Sequence edits at the interface of a minibinder with endoplasmic reticulum lectin 1

The target is the MRH domain of human endoplasmic reticulum lectin 1: SSCSYRIESYWTYEVCHGKHIRQYHEEKETGQKINIHEYYLGNMLAKNLLFEKEREAEEKEKSNEIPTKNIEGQMTPYYPVGMGNGTPCSLKQNRPRSSTVMYICHPESKHEILSVAEVTTCEYEVVILTPLLCSH

The starting design is a minibinder of 67 residues: MYKLSKKQIRKIFKKLMKEMEKELKNGGDFEDEYEIFRLIAEQDGYDKEAKKLDKAYEKMVKKKKKR

Predicted structure:
Amino acid sequence: SSCSYRIESYWTYEVCHGKHIRQYHEEKETGQKINIHEYYLGNMLAKNLLFEKEREAEEKEKSNEIPTKNIEGQMTPYYPVGMGNGTPCSLKQNRPRSSTVMYICHPESKHEILSVAEVTTCEYEVVILTPLLCSH
Amino acid sequence: MYKLSKKQIRKIFKKLMKEMEKELKNGGDFEDEYEIFRLIAEQDGYDKEAKKLDKAYEKMVKKKKKR
Repeated sequence: SSCSYRIESYWTYEVCHGKHIRQYHEEKETGQKINIHEYYLGNMLAKNLLFEKEREAEEKEKSNEIPTKNIEGQMTPYYPVGMGNGTPCSLKQNRPRSSTVMYICHPESKHEILSVAEVTTCEYEVVILTPLLCSH
Repeated sequence: MYKLSKKQIRKIFKKLMKEMEKELKNGGDFEDEYEIFRLIAEQDGYDKEAKKLDKAYEKMVKKKKKR
């Protein structure tokens, strides 16, 4: 199996497509032990019937318009995929972390993570560039 | 919610079938493409296309193991 990675100053983000989204930080401690701080931002490996019920309710409120996001000054359409059931968030009464993965057409990409943002506490947006949605 | 049309799904499926055969011959991996398509097809309700890709992927993986 393979995953896409994005290394930032503190966190490294890992997206294993169809499986999970994880952020982690490795720290060397005294005695050469490596300590890993990690949180799952979304997880599909444990099937979640409650996520499907919540998704259906939210879809009834949504517009019929194709969703767009401002990417480098351009309003760019994206294909959204929700991933819930992440690490419980203590600041949100142990609600699981969740993400929206935003797949954007990019012909020369290899499923790269363009950005990760925590848009509100323990809710994330992950932008992924993929050639799969370029059906021109 | 944004949903791909049947025409769009079929175009992606045909492209993936060609790419999967190429990657197998070159000794490459196709897992990422397979998993992303599976997510999209499942979410948009294209179960027939998802099952077809599952079967093709399983055959390709079996061929890779026999080498």

All structures and outcomes described here are computed predictions, and none has been tested experimentally.

In the first round, the binder edits M1G and D32S appear to improve predicted binding greatly over the starting design. Met1 rests against target Pro80, whereas Gly1 uses its backbone to hydrogen bond with target Glu59 and Asn64. In the binder's second helix, Ser32 trades the aspartate's hydrogen bond to target Ser2 for one to the backbone of Ser1, and lies against target His111. Smaller residues may fit both sites better, although their contributions cannot be separated. This design becomes the baseline for further edits.

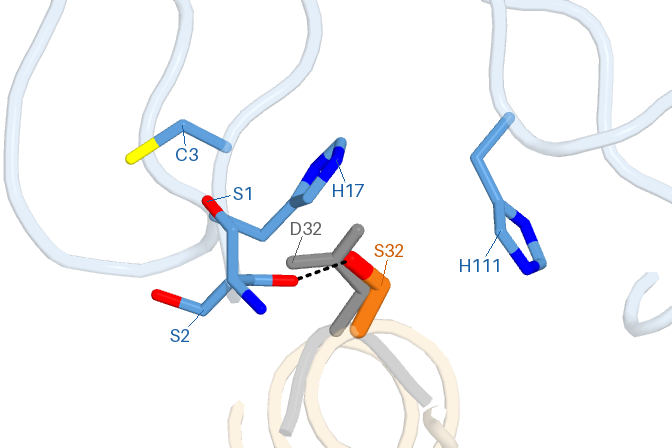
D32S beside target Ser1, Ser2 and His111, with the old side chain in gray, the new one in orange and target residues in blue. Dashes in these pictures mark polar contacts in a single prediction; a bond that most other predictions lack is treated as absent in the text.

In round two, K11R with D44K, when compared with the baseline, produces far looser predicted binding. Arg11, in the first helix, keeps little of the lysine's contact with target Ser135. In the second helix, Lys44 forms a salt bridge with target Glu61 but gives up the hydrogen bond that Asp44 makes to target Tyr79. The binder shifts and the Gly1 hydrogen bonds disappear, so the new charge pair seems a poor exchange. Neither edit is kept.

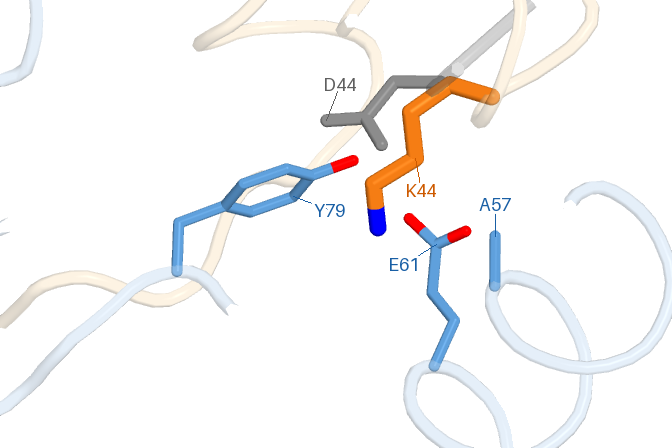
D44K with target Ala57, Glu61 and Tyr79.

As a result of I40V and Q43I in round three, predicted affinity is lost, and the baseline stands. Both positions face target Tyr79 from the second helix. Val40 still touches the ring but loses a backbone hydrogen bond to it. Ile43 meets target Glu56 and Val81, yet has no amide to reproduce the bonds from Gln43 to Tyr79 and the backbone of target Pro80. Polar contacts around this tyrosine probably matter.

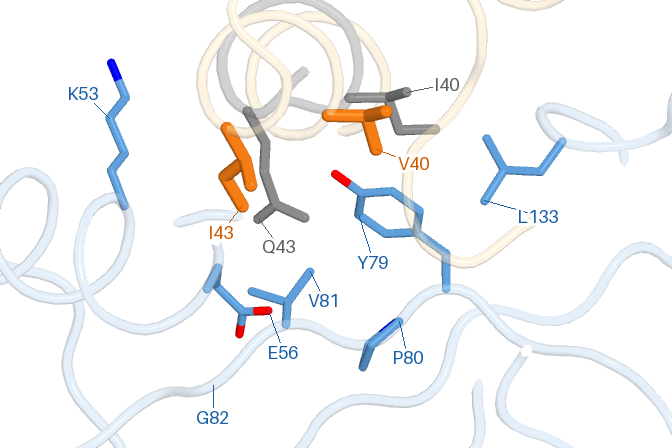
Q43I and I40V near target Glu56, Tyr79, Pro80 and Val81.

Grafting E19A and E31D onto the baseline in round four slightly improves its modelled grip. Binder position 19 has no lasting target contact in either form. Asp31 lies against target Ser1 and Ser2, as Glu31 does, and adds a hydrogen bond to the Ser1 backbone. The shorter acid may be better placed at this end of the target chain, though an indirect effect of Ala19 remains possible. Both edits are carried forward.

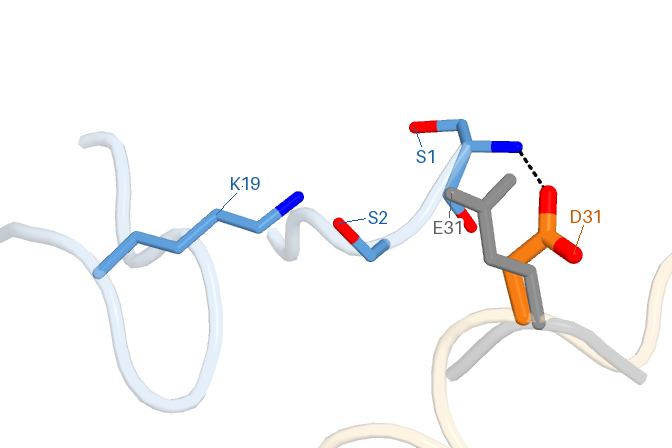
E31D beside target Ser1, Ser2 and Lys19.

With G1M, D31E and L39I in round five, computed binding comes out weaker than for the baseline. Met1 adds contact with target Glu56 and Glu59, while Glu31 exchanges the bond to target Ser1 for a salt bridge with target Lys19. In the second helix, Ile39 retains target Gly18 and Val81 but, unlike leucine, misses Met44. The losses may outweigh the additions, and the edits are discarded.

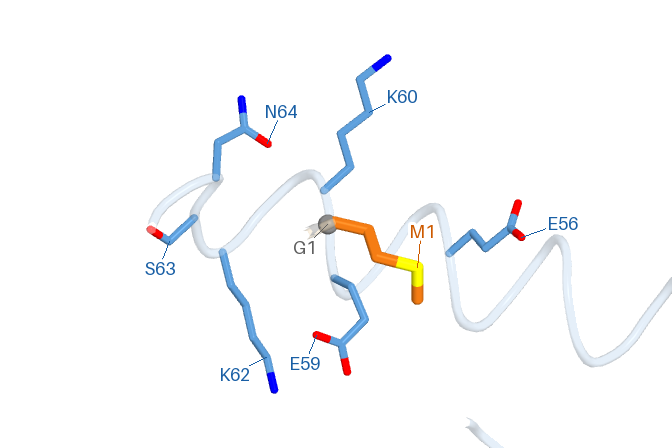
G1M near target Glu56, Glu59 and Asn64.

In round six, G1M and E35M together appear to have no real effect on predicted binding, and neither is retained. Met1 touches target Glu59 and preserves the backbone bond to target Asn64. Met35, in the second helix, loses the glutamate's salt bridge with target Lys19 but still lies along that lysine and target Ser2 and His17. Unless the edits offset each other, nonpolar contact seems an adequate substitute for this charge pair.

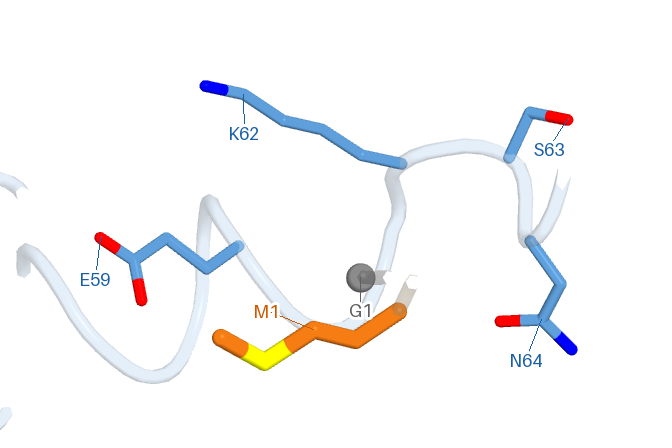
G1M with target Glu59, Lys62, Ser63 and Asn64.

Round seven combines G1M, M17E and S32T, which produce looser predicted binding than the baseline and are dropped. The Met1 backbone bonds to target Ser63 in place of Asn64, and binder position 17 stays off the interface. Thr32 bonds to target Ser2 instead of Ser1, while its neighbour Asp31 loses both serines. Threonine's extra methyl group may unsettle this corner, although it is not tested alone.

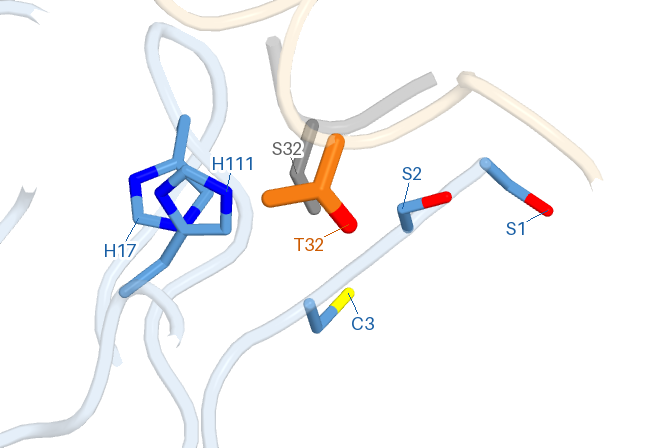
S32T beside target Ser1, Ser2 and His111.

As a result of K15W, S32Y and Q43W in round eight, much predicted affinity is lost. Trp15 replaces a hydrogen bond to the backbone of target Cys134 with contacts to Leu132 and Ser135. Tyr32 leaves target Ser1 and bonds to the backbone of Cys3. Trp43 spreads over a broad target patch including Leu49, Glu52 and Val81, but no longer hydrogen bonds to Tyr79. The added aromatic surface apparently cannot repay the displaced polar contacts, and the baseline is unchanged.

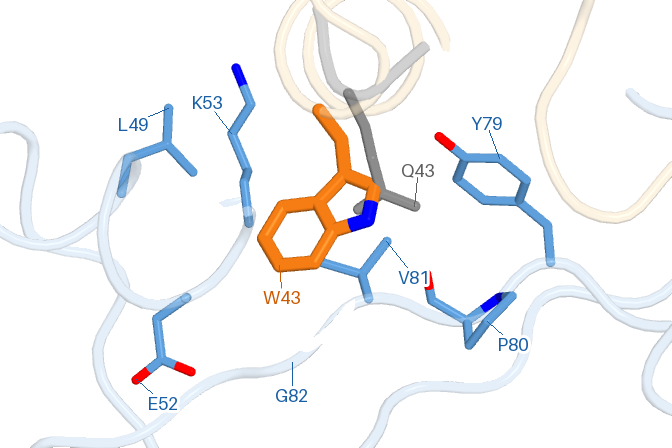
Q43W among target Leu49, Glu52, Lys53, Tyr79 and Val81.

Grafting G1Y and L39I onto the baseline in round nine loosens its modelled grip, so both are set aside. Tyr1 leaves target Asn64 to bond with Tyr78 and His136, and binder Tyr2 comes away from target Ile66 and Tyr79. Ile39 again misses target Met44, although it gains His17. Either the rearranged amino terminus or the altered branching at position 39 could be responsible.

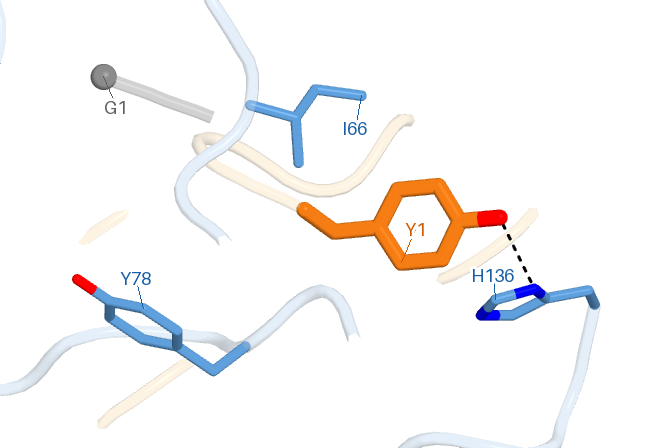
G1Y with target Ile66, Tyr78 and His136, the old binder overlaid on the new pose.

With G1T and Y2F in round ten, predicted binding is far weaker than for the baseline, which is retained. Thr1 hydrogen bonds with target Glu59, Lys62, Ser63 and Glu65. Phe2 keeps target Ile66 and Pro67, but both it and binder Leu4 lose target Tyr79, and binder Leu16 parts from target Leu132. The new bonds may hold the binder's terminus in a position that spoils its hydrophobic contacts.

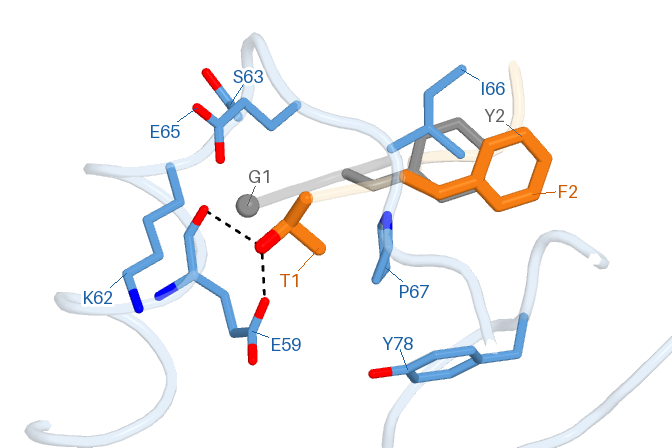
G1T and Y2F near target Glu59, Ser63, Ile66 and Pro67.

In round eleven, E35G and D44Y appear to impair predicted binding severely and are not adopted. Lacking a side chain, Gly35 forfeits the salt bridge to target Lys19 and only grazes His17 and Gly18. Tyr44 reaches target Glu61 and the Pro80 backbone but abandons Tyr79. As in round two, the binder shifts when Asp44 is replaced, which suggests that this aspartate helps set its orientation.

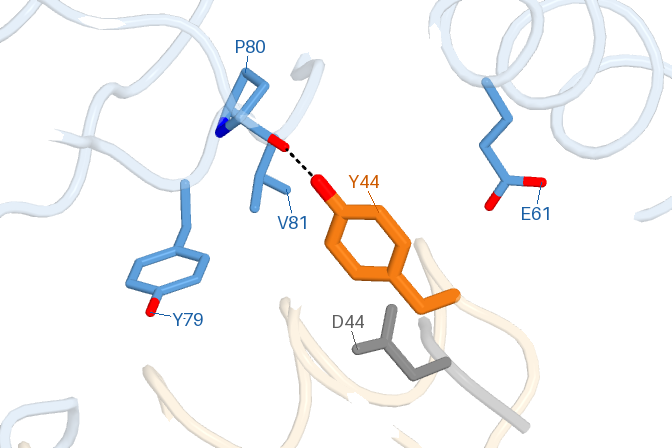
D44Y with target Glu61, Tyr79 and Pro80.

Round twelve restores three starting residues through G1M, D31E and S32D, producing far looser computed binding than the baseline. Met1 touches target Glu59, Glu31 pairs with target Lys19, and Asp32 bonds to target Ser2. Neither acid bonds to the backbone of target Ser1. Since round five shares the first two edits and suffers less, the loss of Ser32 is a plausible contributor. The reversions are discarded.

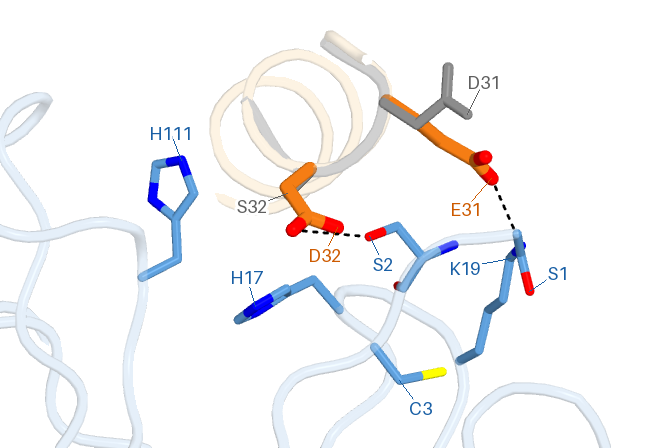
S32D and D31E beside target Ser1, Ser2, Lys19 and His111.

As a result of D29T, I36F and L39G in round thirteen, predicted affinity falls sharply, and the baseline holds. Thr29, in the loop before the second helix, still bonds to target Ser1. Ile36 sits among target His17, Tyr103, His111 and Leu132, whereas Phe36 retains only the first two, and Gly39 has no stable contact. The binder moves, perhaps because a rigid ring fits poorly at one site while glycine leaves the next empty.

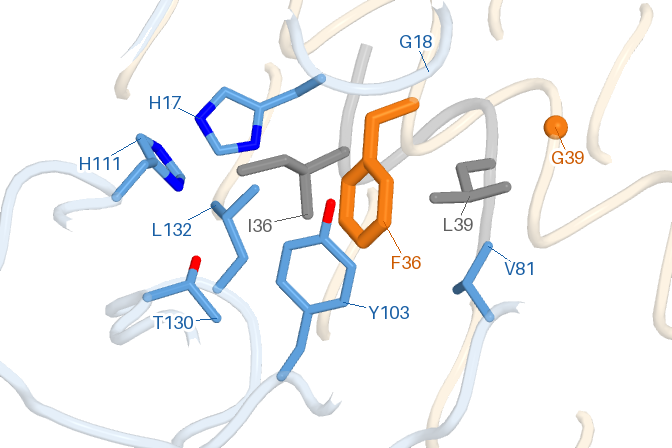
I36F and L39G among target His17, Val81, Tyr103, His111 and Leu132.

Grafting E33K and L39Y onto the baseline in round fourteen greatly loosens its predicted grip, and neither is kept. The binder cannot be placed reliably, so only the former contacts offer clues. Glu33 hydrogen bonds to target His111, a role that a positively charged lysine may fill poorly. Tyrosine may also be too large for the space Leu39 occupies beside target Gly18, Met44 and Val81.

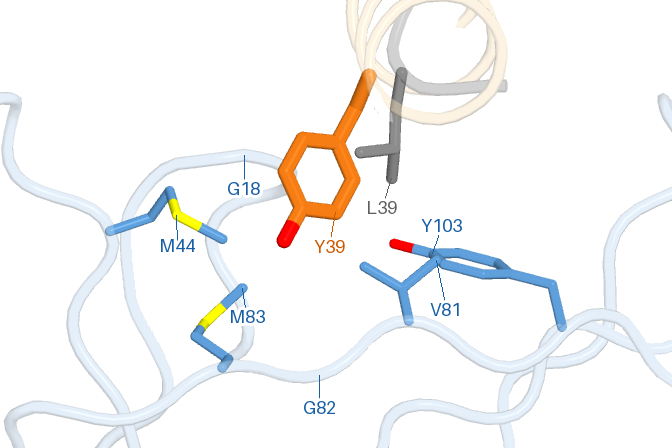
L39Y with target Gly18, Met44 and Val81.

With E33N, I36N and L39Y in round fifteen, computed binding comes out far weaker, and the baseline remains. Again no dependable bound arrangement emerges. Asn33 removes the charge beside target His111, and Asn36 puts a polar amide where isoleucine meets the target's rings and Leu132. Tyr39 is common to this round and the previous one, which makes it suspect without establishing its role.

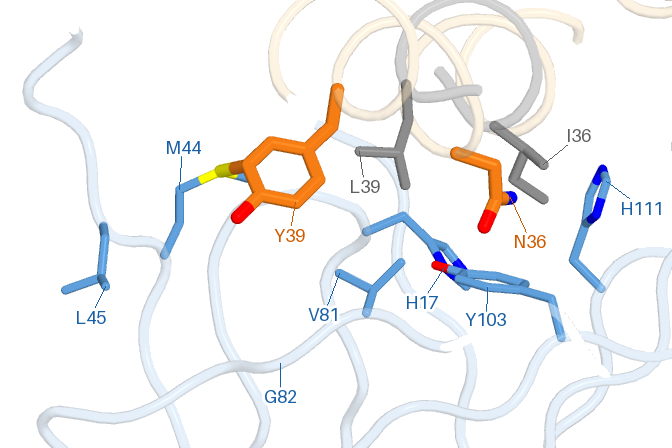
I36N and L39Y near target His17, Met44, Tyr103 and His111.

In round sixteen, Y2L, E33L and E35Y appear to impair predicted binding greatly and are rejected. The binder's position is too uncertain to assign new contacts. The edits remove an aromatic ring from target Ile66, Pro67 and Tyr79, a hydrogen bond partner from His111 and a countercharge from Lys19. Any could contribute, although round six suggests that the last is dispensable.

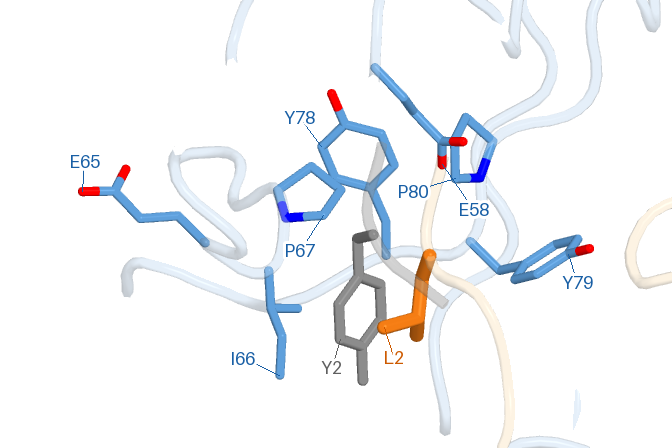
Y2L beside target Ile66, Pro67 and Tyr79.

In round seventeen, E33D, E35M and L39T produce tighter predicted binding than the baseline. Asp33 keeps the hydrogen bond to target His111 while shedding the glutamate's wider contact with it and Leu132. Met35 lies along target Ser2, His17 and Lys19, and Thr39 touches target Gly18 and Val81 without Met44. Ile39 also loses Met44, in designs that fare worse, so these contacts do not readily explain the gain. All three edits enter the baseline.

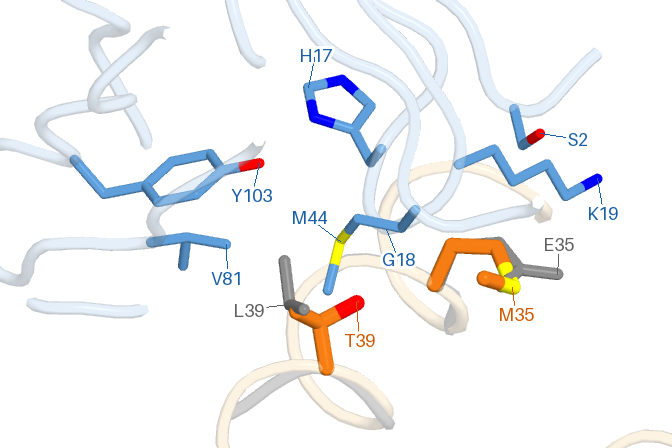
E35M and L39T with target His17, Gly18, Lys19 and Val81.

As a result of D29S, D33E and M35E in round eighteen, predicted affinity is neither appreciably gained nor lost, and the baseline stays. Ser29 scarcely reaches target Ser1, to which Asp29 hydrogen bonds. Glu33 recovers contact with target Leu132, and Glu35 its salt bridge with target Lys19. That two of the preceding edits can be undone so cheaply points to Thr39 as the source of that gain, although D29S clouds the comparison.

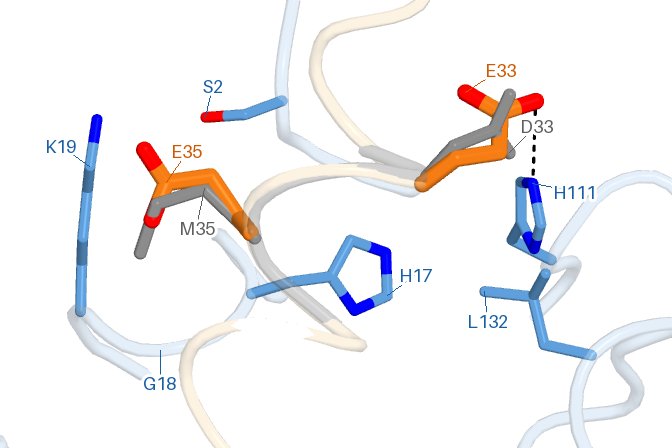
M35E and D33E near target His17, Lys19, His111 and Leu132.

Grafting Y2F, L16A and M17L onto the baseline in round nineteen improves its modelled grip, and all three are kept. Phe2 loses target Asn64 but holds Ile66, Pro67 and Tyr79, suggesting that the hydroxyl is unnecessary and that round ten's loss depends on Thr1 or the surrounding sequence. In the first helix, Ala16 largely withdraws from target Leu132 as binder Lys15 moves against it, and Leu17 makes no persistent target contact. The contacts do not reveal which edit helps.

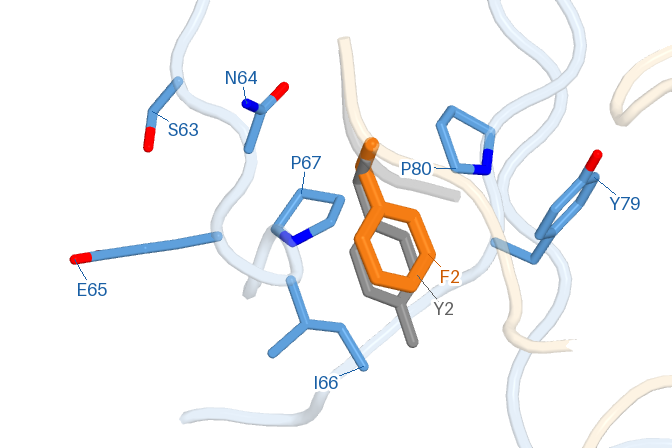
Y2F with target Asn64, Ile66, Pro67 and Tyr79.

This is the best design overall, with a confidently modelled interface and far stronger predicted binding than the start: GFKLSKKQIRKIFKKALKAMEKELKNGGDFDSDYMIFRTIAEQDGYDKEAKKLDKAYEKMVKKKKKR

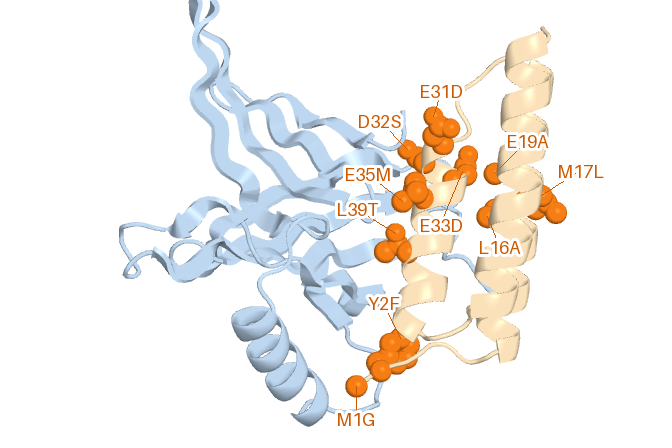
The final complex, with the target in pale blue, the binder in pale orange and side chains that differ from the start as orange spheres.

The predictions favor a binder that surrounds target Tyr79 with both nonpolar and polar partners. An aromatic residue at binder position 2 covers it along with target Ile66 and Pro67, Leu4 and Ile40 lie against it, and Gln43 and Asp44 supply hydrogen bonds. At the target's amino terminus, the preference is for short polar residues, with binder Asp29, Asp31 and Ser32 all bonding to the Ser1 backbone. Between these sites, aliphatic Ile36 fits among target His17, Tyr103, His111 and Leu132, and either acid at binder position 33 serves His111. Position 35 accepts methionine or glutamate, while compact threonine is favored at 39 and glycine at 1. The first helix adds Ile12 and Lys15 against target Leu132, and a salt bridge from Glu23 to target Lys110.

The predictions disfavor designs that replace binder Gln43, Asp44 or Ile36, enlarge Ser32, remove the acid at 33, put threonine or tyrosine at 1, or put glycine, isoleucine or tyrosine at 39. Because every round combines edits, these preferences remain inferences. Taken together, they favor preserving the hydrogen bonds to target Ser1, Tyr79 and His111 over adding bulk or salt bridges at their expense.